Q: The target is a DUF3293 domain-containing protein from Gammaproteobacteria: MAYSHDTDTPLAHAFAATIYRITMNPAVDLYVDHPGPATIIEWCRRVADVPGGWIITADNPGASAHSAIDNRSRGAALDAELASAGIPGLATRHIDPAGRWPDEYGQLIATGDTAFVQALAARFGQAAIVSVAPDQCRLVWLD

The starting binder is a nanobody: DVQLVESGGGLVQPGGSLRLSCAASESIANVLFMAWYRQGPGEQRELVAVIDDEGNADYADSVKGRFTISRDNAKNMVYLLMSNLRPEDTAVYYCNRDGNGPWGQGTQVTVSS

The two are predicted to dock like this:
Amino acid sequence: MAYSHDTDTPLAHAFAATIYRITMNPAVDLYVDHPGPATIIEWCRRVADVPGGWIITADNPGASAHSAIDNRSRGAALDAELASAGIPGLATRHIDPAGRWPDEYGQLIATGDTAFVQALAARFGQAAIVSVAPDQCRLVWLD
Amino acid sequence: DVQLVESGGGLVQPGGSLRLSCAASESIANVLFMAWYRQGPGEQRELVAVIDDEGNADYADSVKGRFTISRDNAKNMVYLLMSNLRPEDTAVYYCNRDGNGPWGQGTQVTVSS
């Protein structure tokens, strides 16, 4: 185990069960602990010449529910920072198939700047982000 | 760039109703969020309503129960139905995808007794 968080927590289970739906035509679903979908990996190479990417969100900081209006305002701020940094992204919908959590929204982004992505997500109060790679997508816990 | 053109504003008495329209120059069928913002005299622009691609909507507390956002993806239109209007609803109303520019001209709503 390469990360410091207990993988048997309710939050870790929620992340592991989440469907990350990337807005493409047709839509592409991605899952933690599964290989990154080929179409997503190809997109990352094409738009940014990187071997993979990240899924990041500004919704529900501190892993606690917030209104859709508040989350949309945070999402707009995140989108603006990504655009200002020149980082290509695709909108994502994060779906709890058990229906215990409302949908969250975020971005699949193509960048090799790991430190930037982790710092950005931490500033938006996120507990974790998802790294997207051909061999496996991984949950990355933030301190 | 998608262009968004707002219309339907006007002068209305308190308690009145208006329907604002927003025409998009390109398809909005795959646009995840559409939103209405407003900016009153000397105020910052504020988000008043948001709707996702499945029709789920949310509203600022100040307009909840009085305003209804809707979208018609086939016509590339977004609407804001405003009822029981109050003088504090006086503002220029803007349609936008995510709160990031560029902003259109907007449509003026004036609620005056």

Numbering each chain sequentially, how does it sit?

A: Its Leu32 and Phe33 in CDR1 rest against target Tyr105, on a strand, while Phe33, Leu47, Val50 and Asp58 line a target helix around Ile69 and Arg72. Its Asp53 and Glu54 in CDR2 form salt bridges with target Arg93. All structures and outcomes here come from computation, not experiment.

Q: That design is the first template, the best so far. F33R replaces the ring lying against target Arg72 and Tyr105. Does it qualify as an improvement?

A: It doesn't; predicted binding falls sharply. No reliable binding arrangement emerges, perhaps because the new positive charge is poorly offset beside Arg72.

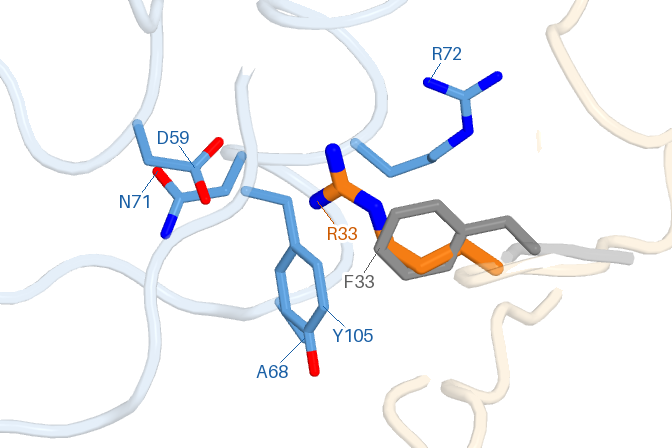
F33R near target Asp59, Arg72 and Tyr105, with the old side chain gray, the new one orange and target residues blue. Dashes in these pictures mark polar contacts in a single prediction; the text counts only contacts that most of the models share.

Q: N96K changes a CDR3 residue with no lasting target contact. Which ranks higher, variant or template?

A: The variant is predicted to be stronger and becomes the template. Lys96 makes no lasting contact either, so the effect seems indirect. Binder Gly99 gains a backbone hydrogen bond to target Asp79, and binder Asn100 shifts from target Ala76 to Ala83.

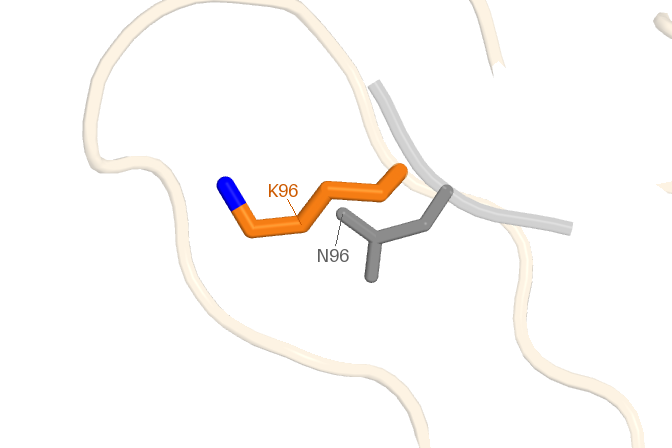
N96K, with no target residue close enough to draw.

Q: Phe33 still touches target Arg72 and Tyr105. Could F33R boost binding on this template?

A: No, predicted binding drops. Arg33 keeps both contacts but sets its charge beside Arg72. That repulsion may outweigh a new salt bridge from binder Asp98 to Arg72.

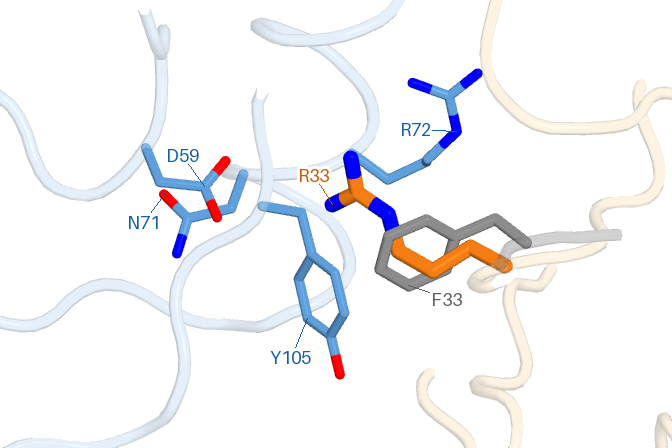
F33R near target Asp59, Arg72 and Tyr105.

Q: Leu32 now nestles against target Thr23, Ala91, Thr92 and Tyr105. Is L32A a gain-of-affinity substitution?

A: No, computed affinity falls steeply. Alanine reaches only Tyr105, and CDR3 loses its hold on target Asp79 and Ala83. A methyl group is probably too small to fill this patch.

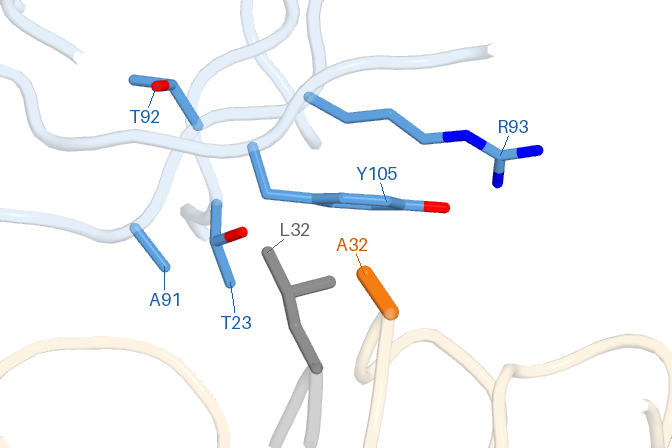
L32A near target Thr23, Ala91, Thr92 and Tyr105.

Q: Next come V50K, D58Y and D98R together. Val50 touches target Ile69 and Arg72, Asp58 hydrogen-bonds to the backbone of target Ala68 and Ile69, and Asp98 grazes Arg72. Would this design bind less well?

A: Yes, much less well in the prediction, with no dependable placement. Added positive charge near Arg72 or lost hydrogen bonds could be responsible, but the substitutions cannot be separated.

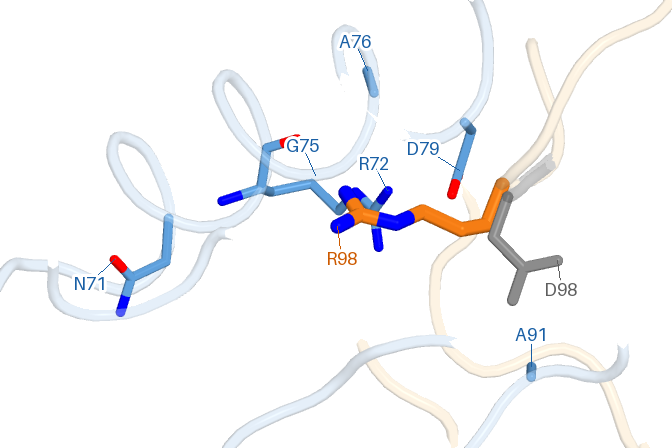
D98R laid onto the template's pose, near target Arg72 and Asp79.

Q: V31D changes a CDR1 residue that makes no consistent target contact. Stronger binder or weaker?

A: Weaker, as modelled. Asp31 finds no partner. Binder Asp98 pairs with target Arg72 but nears the like-charged Asp79, which loses its bond to binder Gly99. The cost may therefore be indirect.

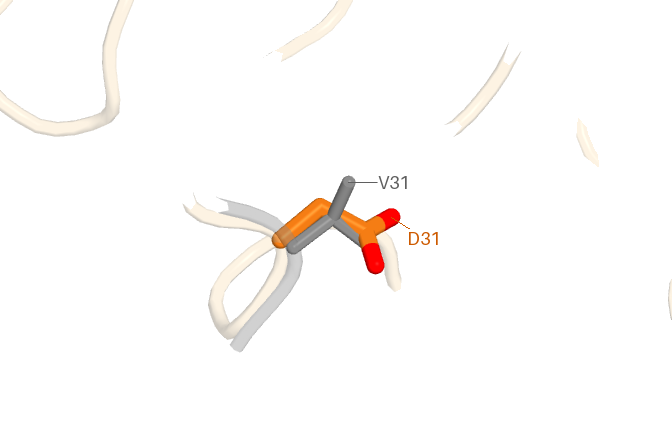
V31D, with no target residue near enough to show.

Q: L32F enlarges the leucine touching target Thr23, Ala91, Thr92 and Tyr105. Does that count as progress?

A: It doesn't; predicted binding goes down. The ring trades Thr23 for target Arg93, suggesting that its shape fits this arrangement less well than leucine's.

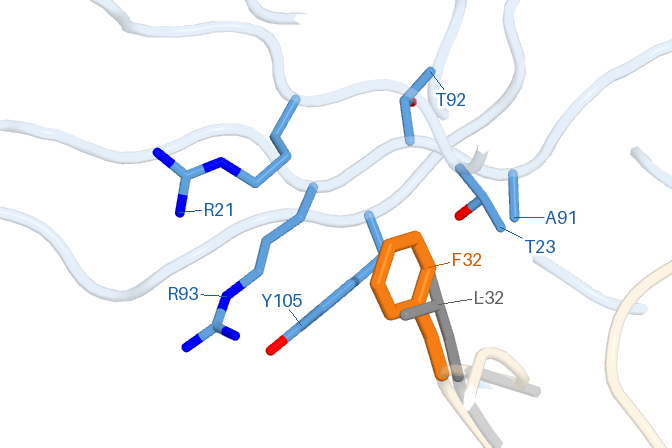
L32F near target Thr23, Ala91, Arg93 and Tyr105.

Q: L32S changes that same leucine, alongside D52T, where the aspartate brushes target Tyr105, and N100T, where the asparagine touches target Ala83. How does this design rank?

A: The template is expected to bind far more strongly. Ser32 keeps only Tyr105, Thr52 still just brushes it, and Thr100 moves to target Asp79 and Leu82. Lost bulk at 32 would echo L32A, though any of the three could contribute.

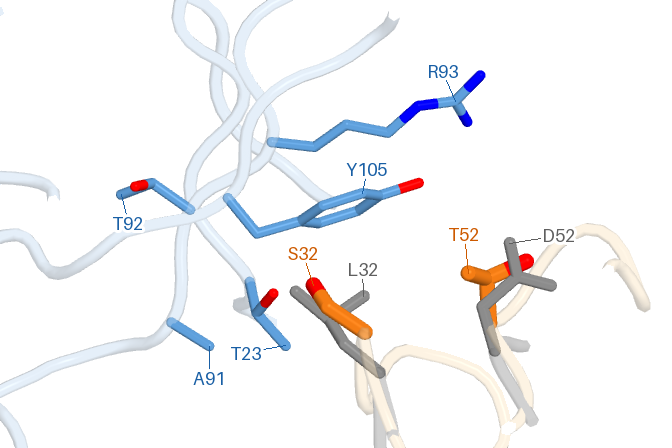
L32S and D52T near target Thr23, Ala91 and Tyr105.

Q: Tyr59 in CDR2 only skims target Ile69. Could Y59N boost binding?

A: No, predicted binding stays about level, and the template stands. Asparagine skims Ile69 too, so the ring seems dispensable, although binder Asp58 loses its bond to target Ala68.

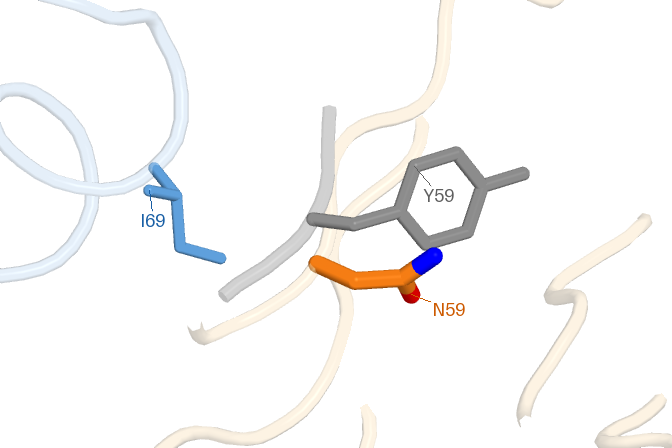
Y59N near target Ile69.

Q: Now L32F, F33R and D53S together. Leu32 touches the target's Thr23 patch, Phe33 its Arg72 and Tyr105, and Asp53 pairs with its Arg93. Is there an affinity gain?

A: Yes, computed affinity improves, making this the template. Phe32 settles on Thr23. Arg33 remains beside Arg72 but now forms a salt bridge with target Asp59, and Ser53 hydrogen-bonds to Arg93 and Tyr105. Since L32F and F33R each hurt alone, the substitutions probably depend on one another; D53S is not tested separately.

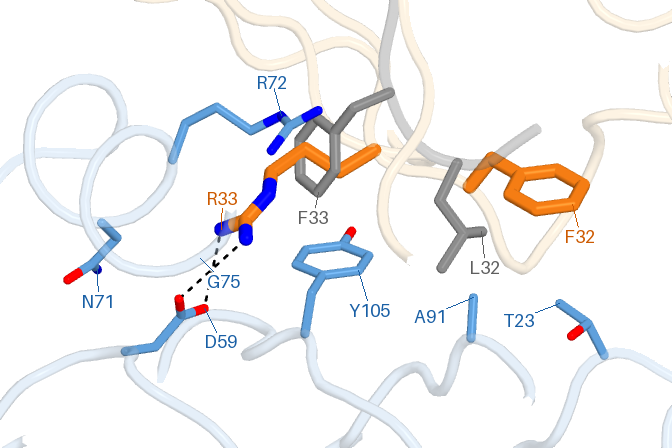
L32F and F33R near target Thr23, Asp59, Arg72 and Tyr105.

Q: Gly99 bonds through its backbone to target Asp79. Would G99R bind less well than the template?

A: Yes, far less well by prediction, and no trustworthy complex forms. Despite the complementary charge, there may be no room for a side chain, or the loop may need glycine's flexibility.

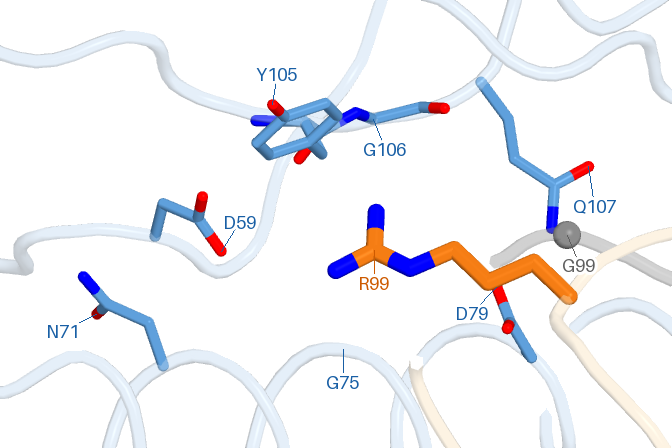
G99R near target Asp79, Tyr105 and Gln107.

Q: F32L, E54D and G99N alter the ring on target Thr23, the glutamate paired with target Arg93, and the glycine bonded to target Asp79. Stronger or weaker?

A: Much weaker, as computed, with the docking left uncertain. Losing glycine is a plausible cause, given G99R, but this design doesn't isolate it.

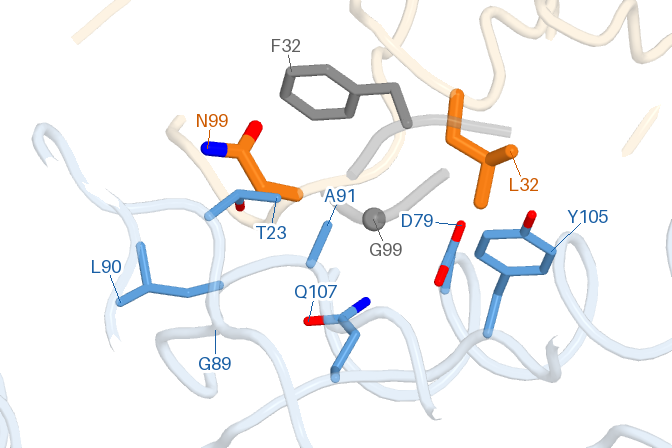
F32L and G99N near target Thr23, Asp79 and Ala91.

Q: R33F restores phenylalanine where arginine pairs with target Asp59 and lies against Arg72 and Tyr105. Is that an improvement?

A: It isn't; predicted binding declines. The ring touches Arg72 and Tyr105 but cannot form the salt bridge. Arginine thus helps in this template, probably because it reaches Asp59.

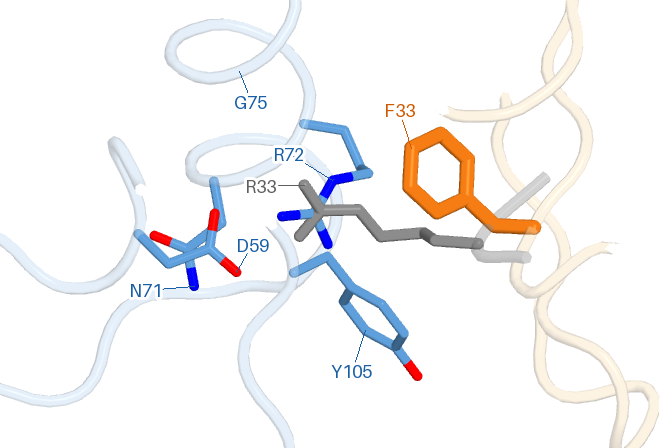
R33F near target Asp59, Arg72 and Tyr105.

Q: G99D replaces the glycine bonded to target Asp79. Which binds more strongly, variant or template?

A: The template, by a wide predicted margin. Asp99 hardly meets Asp79, and binder Arg33 loses its salt bridge. Repulsion may contribute, but with arginine also failing, a need for glycine is the simpler explanation.

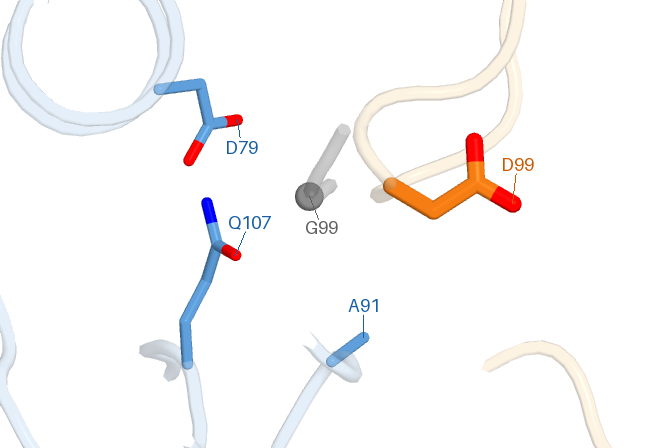
G99D near target Asp79, Ala91 and Gln107.

Q: Val31 now leans on target Arg21 and Thr23. Could V31D boost binding here?

A: Yes, predicted binding rises, and the substitution is kept. Asp31 forms salt bridges with target Arg21 and Arg93, while binder Glu26 and Ile28 gain contacts around target Thr23, Asn25 and Ala27. The difference from the earlier V31D is probably that CDR1 now lies within reach of those arginines.

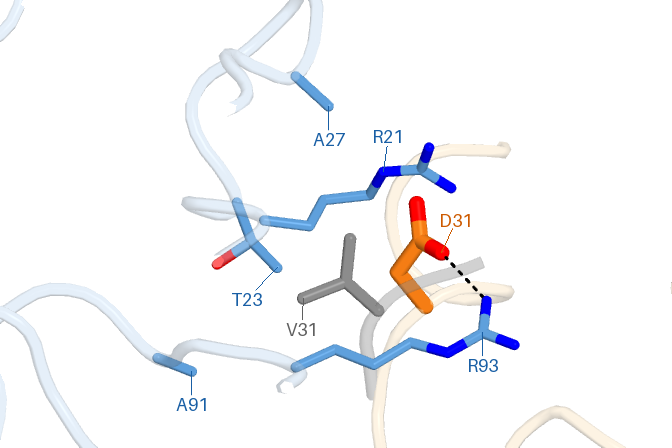
V31D near target Arg21, Thr23 and Arg93.

Q: Which design is best overall?

A: The one carrying V31D, L32F, F33R, D53S and N96K, predicted to bind far better than the start: DVQLVESGGGLVQPGGSLRLSCAASESIANDFRMAWYRQGPGEQRELVAVIDSEGNADYADSVKGRFTISRDNAKNMVYLLMSNLRPEDTAVYYCKRDGNGPWGQGTQVTVSS

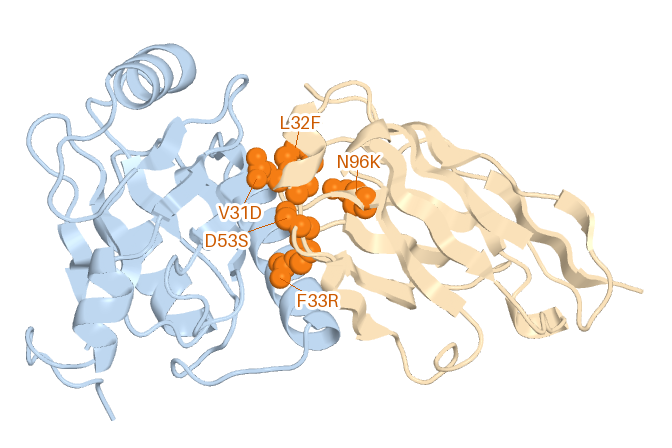
The final complex, with the target pale blue, the binder pale orange and changed side chains as orange spheres.

Q: What does this target want from a binder?

A: The predictions favor an acid at binder position 31 that reaches target Arg21 and Arg93, a bulky hydrophobic residue at 32 against target Thr23 and Ala91, and arginine at 33 provided it pairs with target Asp59. That arrangement comes with serine at 53, bonded to target Tyr105, and lysine at 96, which seems to act indirectly. Binder Leu47, Val50 and Asp58 hold the target helix around Ile69 through nonpolar contact and hydrogen bonds, and glycine at 99 meets target Asp79. The predictions disfavor shrinking 32, replacing Gly99, and introducing charges that have no partner within reach.